Researcher: What is the starting design, and how does it sit?

Modeller: It is an antibody Fv against the cytotoxic translational repressor of a toxin-antitoxin stability system, from Candidatus Kaiserbacteria. Every structure and binding outcome here is a prediction, with nothing measured.

Researcher: These are the sequences, numbered sequentially along each chain rather than by an antibody scheme.

Target: MEWTFFFSQQAEKFLAHRHLPDTFAIEPVRRAIQKLMGEVVAVDLRKTSGKWVNCYRVRTGKVRVIFSINFERYHVLIEVVDNRGSVYR

Starting design: VH: QVQLVESGPGLVQPSQSLSITCTVSGFSLANYTIHWVRQSPGKGLEWLGVIMLGDLTHYNAAFISRLSITKDNSKSQVFFKMNSLQPNDTAVYYCDREGSPLDPEDYWGQGTLVTVSA VL: DVLMTQSPLSLPVSLGDQASISCRSSQTFRAIPGDIVLEWYLQKPGQSPKLLIYKNSDRAYGVPDRFSGSGSGTDFTLKISRVEAEDLGVYYCFQIIPHLETFGGGTKLEIK

Computed backbone of the complex, before any changes:
Amino acid sequence: MEWTFFFSQQAEKFLAHRHLPDTFAIEPVRRAIQKLMGEVVAVDLRKTSGKWVNCYRVRTGKVRVIFSINFERYHVLIEVVDNRGSVYR
Amino acid sequence: QVQLVESGPGLVQPSQSLSITCTVSGFSLANYTIHWVRQSPGKGLEWLGVIMLGDLTHYNAAFISRLSITKDNSKSQVFFKMNSLQPNDTAVYYCDREGSPLDPEDYWGQGTLVTVSA
Amino acid sequence: DVLMTQSPLSLPVSLGDQASISCRSSQTFRAIPGDIVLEWYLQKPGQSPKLLIYKNSDRAYGVPDRFSGSGSGTDFTLKISRVEAEDLGVYYCFQIIPHLETFGGGTKLEIK
């Protein structure tokens, strides 16, 4: 089934201000989804806590994405996109 | 025949915890998403949280500090626990099976009234 | 935080009339693909809510074609082309974005 990705205002602004394509955020999340579904995928994936309880955080390189997921509807909300210590256009 | 039945305490005193069990039949709990929703005269329907595949849960931000949803697939039961109840938590509490692309129909329990004494 | 605002709160109709119920969200969320954010539920007196519309506009099983959902972005509408007695009750919109699931405040459809 095809996944639907919703973008938070923070994620929209991050991608727009840095002229990044949607795949910048979506690709790490697709790999995270594969790993959550039991595939062997090399990705740094953790459950979050506190304010973001029951969300996931995926990291690949300097990119960090926090997302929420509904497995039955195949929906993802990309909550936060961040890029530590680098400048992207 | 798909069925969901909520079982709860009826009356709860202030500051106590609420525990409700949703018992399901006619489908495999492991393959479906279960939502918890409550309804009060003043606020209508309020979404509380959800439990999904792999026991992944999401909670309404307003309830996240006092709400826990778990399940036991082998017993076909979902467990709802909410701490620190106050009188404005008086409501009918529902469990609801979310429709899926392969089976799009939703199914709701008939609800269980929980009254928190004033 | 997403606020879902329904209007009107009460909608008196005569049988056979067209009815229109509005649901407005405080935020929009861009989606890829599409913009599938909304469901509609009907709660008849003394019953649990029941799904009418999913994916913004798709009718649930057994829902007659006099019900139609439309809208995108922040503005969504449920229309009933010809109200019947069995349509009476409270209608709720529900936005389905993960972690942000939210009901509208409800619209009571009643005879008058």

Which parts meet?

Modeller: Light CDR1 runs along the target's strand at F5 to F7, and light CDR3 covers the neighbouring sheet around H75 and L77. Heavy CDR2 lies against target N54, Y56, N70 and F71, while heavy CDR1 and CDR3 meet the loop carrying target E72 and R73. Each step is compared with the template, the best design so far.

Researcher: What does heavy L53S, in CDR2, do?

Modeller: Predicted affinity is about the same. The leucine rests against target F71, whereas the serine hydrogen-bonds to target E72. A polar contact seems to compensate for a hydrophobic one, although neighbouring contacts shift too. The template stays.

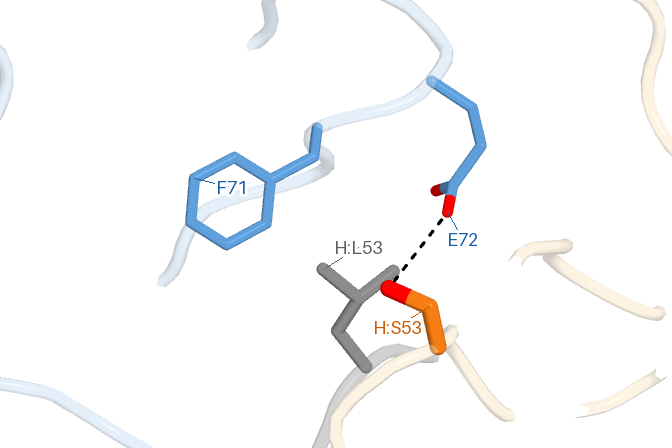
Heavy L53S near target F71 and E72, with the old binder laid onto the new pose, the old side chain gray, the new one orange and target residues blue. Only one of the repeated predictions is pictured each time, with dashes for its possible hydrogen bonds; some don't hold up in repeat predictions, and the text doesn't count them.

Researcher: And light L100N, in CDR3?

Modeller: It gives much lower predicted affinity. The leucine lies against target L77, and with asparagine the complex cannot be placed reliably. A small polar amide is probably a poor cover for that hydrophobic side chain.

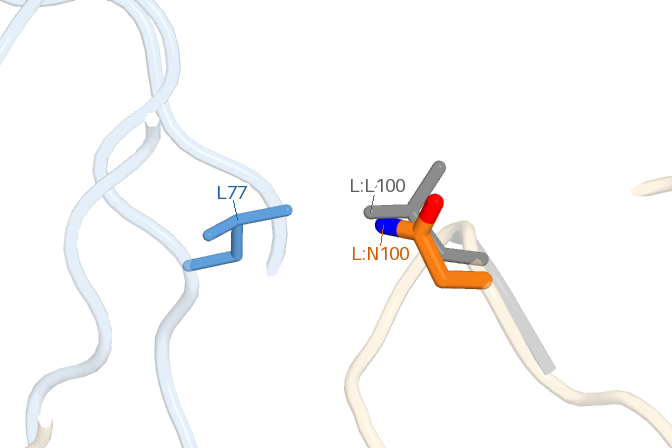
Light L100N beside target L77.

Researcher: How does heavy T33K, in CDR1, fare?

Modeller: Predicted affinity is far lower. The threonine hydrogen-bonds to target E72 through both backbone and side chain. Lysine still touches E72 but loses those bonds and forms no salt bridge, and a new bond from heavy H35 does not rescue it. The fit of a short hydroxyl side chain seems to matter more here than opposite charge.

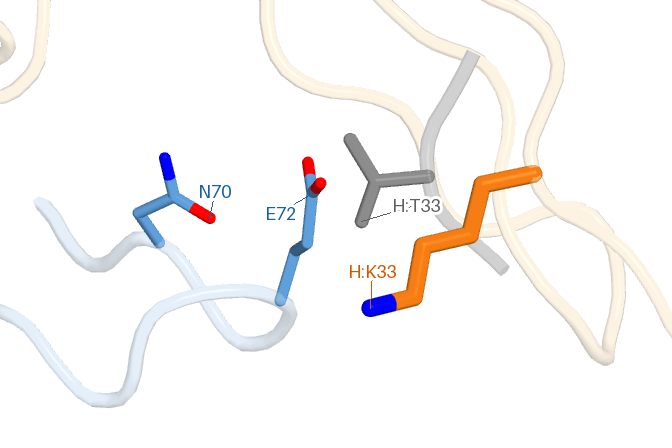
Heavy T33K with target N70 and E72.

Researcher: What about light A31W, in CDR1?

Modeller: Predicted affinity is much lower here. The alanine sits against target F6, between light R30 and I32, which both bond to the target's backbone. Tryptophan leaves no trustworthy pose, plausibly because its bulk pushes the loop off that strand.

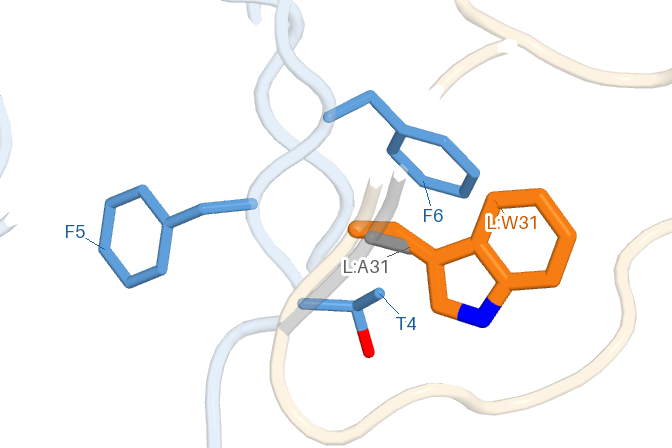
Light A31W beside target T4, F5 and F6.

Researcher: What comes of heavy Y32F, in CDR1?

Modeller: Predicted affinity is essentially unchanged. Either ring only grazes target E72, so the tyrosine hydroxyl apparently contributes little. Light P33 loses contact with target E2 at no evident cost.

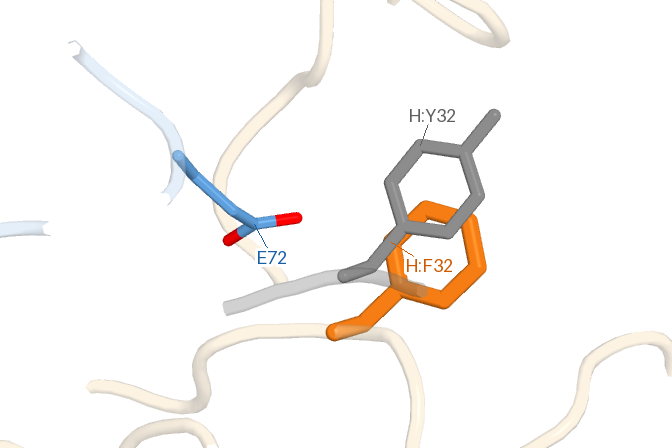
Heavy Y32F near target E72.

Researcher: And heavy Y59N, in CDR2?

Modeller: The step leaves predicted affinity about level. Tyrosine and asparagine each just brush target N54, suggesting that the interface does not depend on this ring.

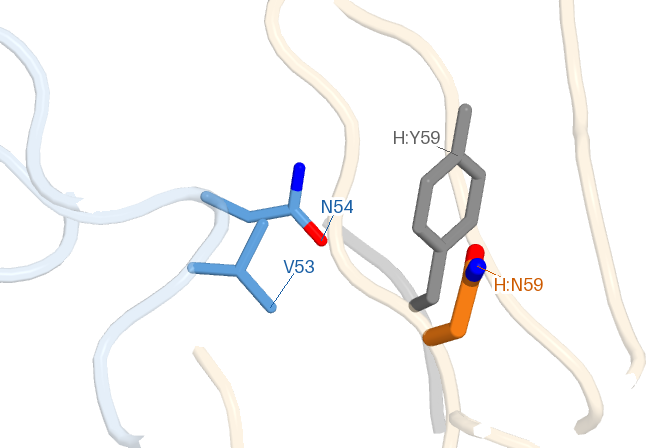
Heavy Y59N near target V53 and N54.

Researcher: What if the change is heavy Y59L?

Modeller: Again, predicted affinity holds steady. Leucine is just as marginal to target N54. Nearby, heavy H58 gains a bond to the backbone of target I69 while heavy T57 loses its backbone bond to N54. Aromatic, polar and aliphatic residues all seem acceptable here.

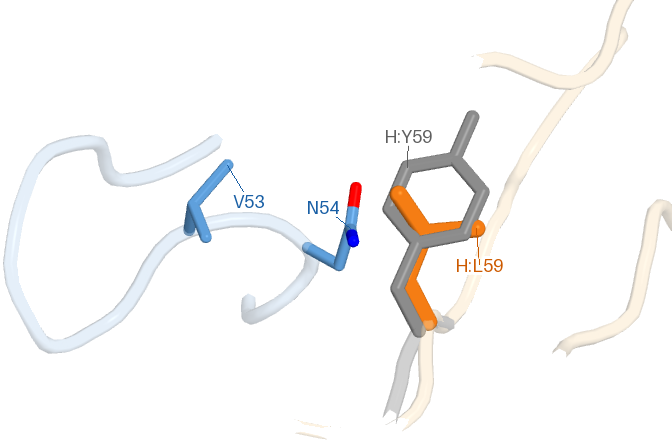
Heavy Y59L near target V53 and N54.

Researcher: What happens with light R30G, in CDR1?

Modeller: Predicted affinity is sharply lower. The arginine forms salt bridges with target E12 and D22, lies against F7, and pairs its backbone with that of F7. With glycine, no dependable pose emerges. Removing the side chain forfeits the charge pairing and probably loosens the backbone as well.

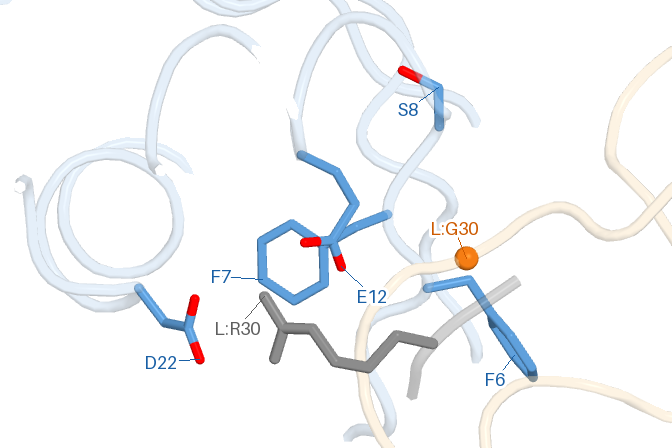
Light R30G, laid onto the earlier design's pose, with target F6, F7, S8, E12 and D22.

Researcher: And next door, light F29V?

Modeller: This also has far lower predicted affinity. The phenylalanine spans target F6, S8 and L77, bridging neighbouring strands. The valine variant has no reliable placement. Valine is hydrophobic too, but likely too short to cover that patch.

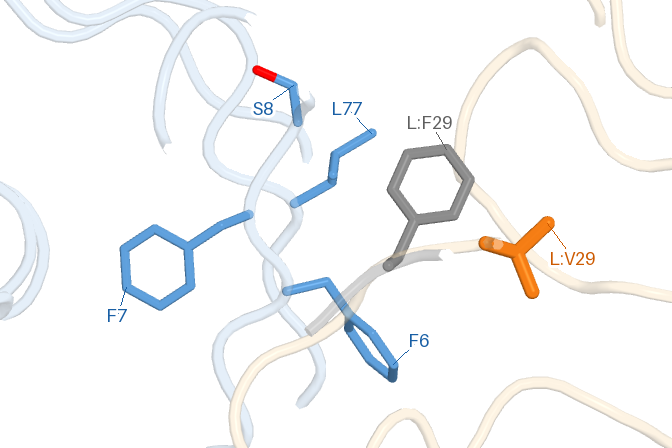
Light F29V, laid onto the earlier design's pose, with target F6, F7, S8 and L77.

Researcher: How about heavy L56P, in CDR2?

Modeller: Predicted affinity comes out much lower. The leucine nestles against target N54 and Y56, and proline leaves the binding mode uncertain. Its ring lacks leucine's reach and restricts the backbone, which may disturb the adjacent bonds from heavy T57 and H58 to N54.

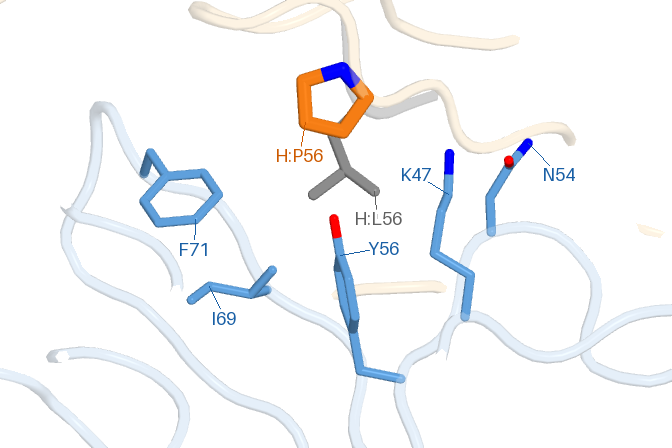
Heavy L56P, laid onto the earlier design's pose, with target K47, N54, Y56, I69 and F71.

Researcher: And heavy L56I?

Modeller: Even with this isomer, predicted affinity is far lower. Isoleucine keeps contact with target N54 but not Y56, while heavy H58 comes off N54 and heavy L53 off target F71. Branching close to the backbone may unsettle the loop. Together with proline, this points to a need for leucine's particular shape.

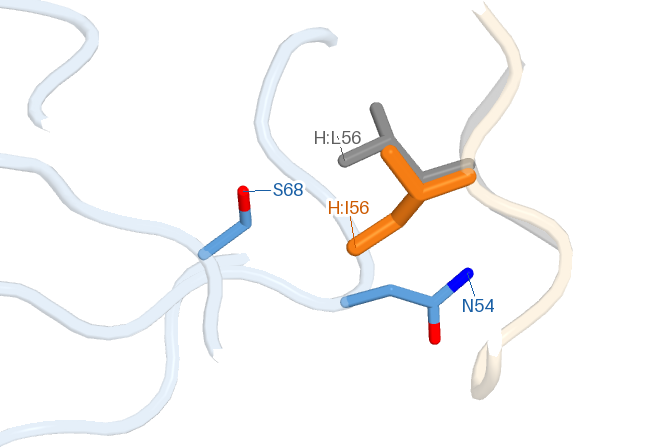
Heavy L56I with target N54 and S68, the old binder laid onto the new pose.

Researcher: What does heavy T33I do?

Modeller: The result is much lower predicted affinity. Isoleucine touches target E72 but, like lysine, loses threonine's hydrogen bonds to it. Heavy T57 also lets go of target N54. Isoleucine keeps the branching and lacks the hydroxyl, which supports a role for that group.

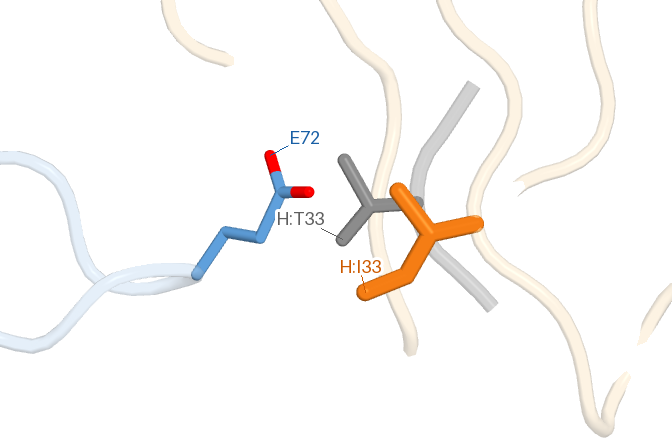
Heavy T33I with target E72, the old binder laid onto the new pose.

Researcher: What about light L100Y?

Modeller: Predicted affinity is higher, and this becomes the template. Tyrosine lies against target L77 as leucine does, while light H99 loses its bond to target S68, so the contacts alone do not explain the gain. A broad ring may cover L77 better, which would also fit the poor result with asparagine.

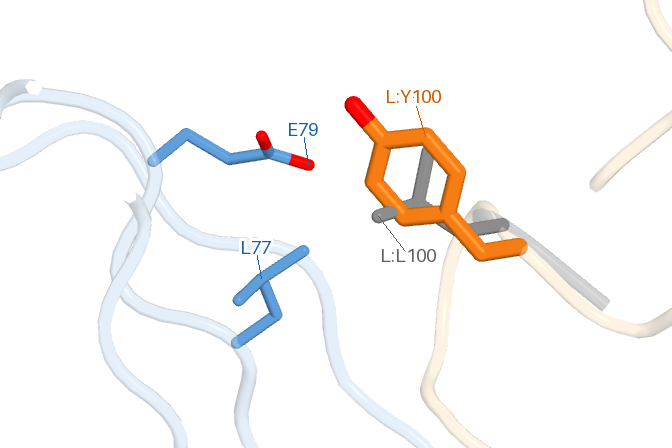
Light L100Y with target L77 and E79.

Researcher: On that template, how does heavy Y32R fare?

Modeller: It has higher predicted affinity. Where tyrosine only skims target E72, arginine settles against it and forms a salt bridge. Since phenylalanine makes no difference, the gain probably comes from a positive charge that can reach the carboxylate. The template now carries both light L100Y and heavy Y32R.

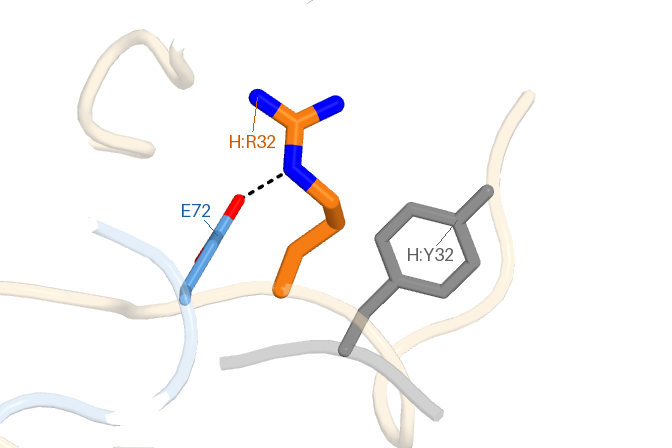
Heavy Y32R beside target E72.

Researcher: What follows from heavy E98T, in CDR3?

Modeller: Predicted affinity is lower. The glutamate sits close to the like charge of target E72, but it hydrogen-bonds to target N70 and forms a salt bridge with R73. Threonine makes neither interaction, and heavy T57 loses its bonds to target N54. Those losses seem to outweigh any relief from repulsion.

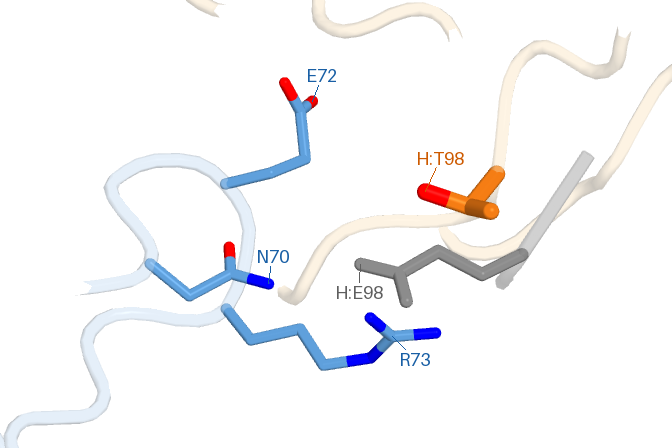
Heavy E98T with target N70, E72 and R73.

Researcher: And heavy E98G?

Modeller: Glycine gives lower predicted affinity too. The links to target N70 and R73 disappear again, along with the heavy R32 salt bridge and heavy T33 hydrogen bonds to target E72. The glutamate may help hold that whole target loop in position.

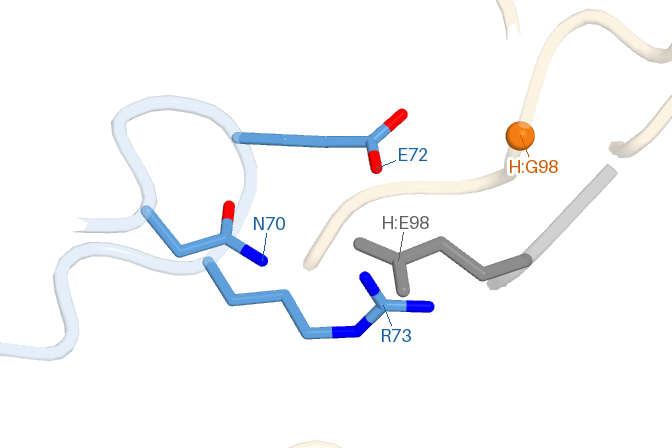
Heavy E98G with target N70, E72 and R73.

Researcher: What does light I36Q, in CDR1, do?

Modeller: There is no real shift in predicted affinity. Isoleucine has no consistent contact with the target, and glutamine reaches target F6 and H75 only faintly, apparently too little to matter. The template stays.

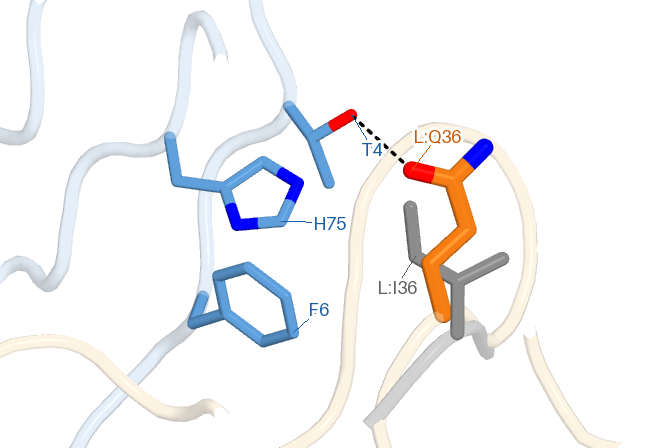
Light I36Q near target T4, F6 and H75.

Researcher: And light R30T?

Modeller: Predicted affinity is lower than the template's. Threonine keeps the backbone pairing with target F7 and hydrogen-bonds to E12, but the salt bridges to E12 and D22 are gone, and heavy CDR2 contacts rearrange. Retaining some grip may explain why the penalty is milder than glycine's on the earlier template, though both results favor arginine.

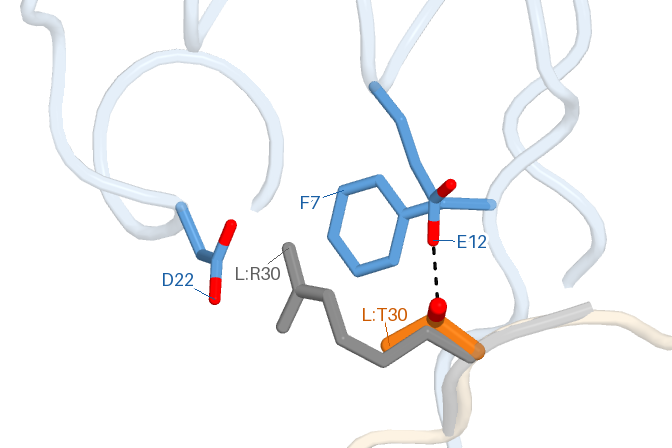
Light R30T with target F7, E12 and D22.

Researcher: Which design is best overall?

Modeller: The one with light L100Y and heavy Y32R, whose predicted affinity is far higher than the starting design's. In its confidently modelled interface, heavy R32 pairs with target E72, and light Y100 touches target L77 and now also hydrogen-bonds to E79.

Final design: VH: QVQLVESGPGLVQPSQSLSITCTVSGFSLANRTIHWVRQSPGKGLEWLGVIMLGDLTHYNAAFISRLSITKDNSKSQVFFKMNSLQPNDTAVYYCDREGSPLDPEDYWGQGTLVTVSA VL: DVLMTQSPLSLPVSLGDQASISCRSSQTFRAIPGDIVLEWYLQKPGQSPKLLIYKNSDRAYGVPDRFSGSGSGTDFTLKISRVEAEDLGVYYCFQIIPHYETFGGGTKLEIK

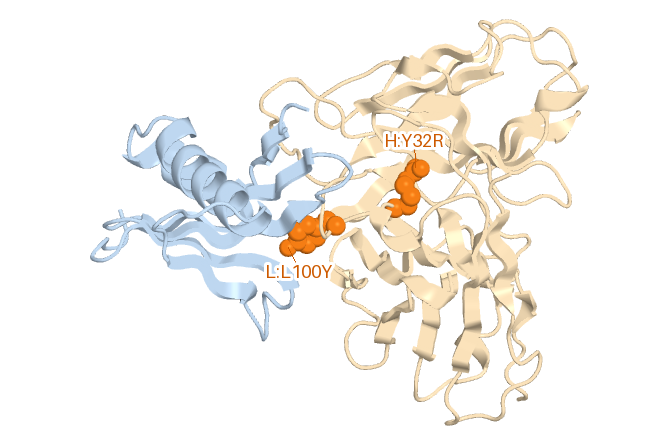
The whole final complex, with the target pale blue, the binder pale orange and the side chains that differ from the start as orange spheres.

Researcher: So what does this target want from a binder?

Modeller: Over target F6 and L77, the predictions favor a close hydrophobic fit, with aromatic rings at light F29 and Y100 and a small residue at light A31. They favor arginine at light R30, bridging target E12 and D22 while its backbone pairs with F7.

Around target N70, E72 and R73, they favor precisely placed polar groups: a positive charge at heavy R32, a hydroxyl at heavy T33 and a carboxylate at heavy E98. Against target N54 and Y56, they favor leucine at heavy L56. Heavy L53, heavy Y59 and light I36 tolerate the changes tried.

They argue against shrinking light F29, putting a small polar residue at light 100, crowding light A31, and removing the charge of light R30 or heavy E98. They also disfavor lysine or isoleucine at heavy T33, and proline or isoleucine at heavy L56.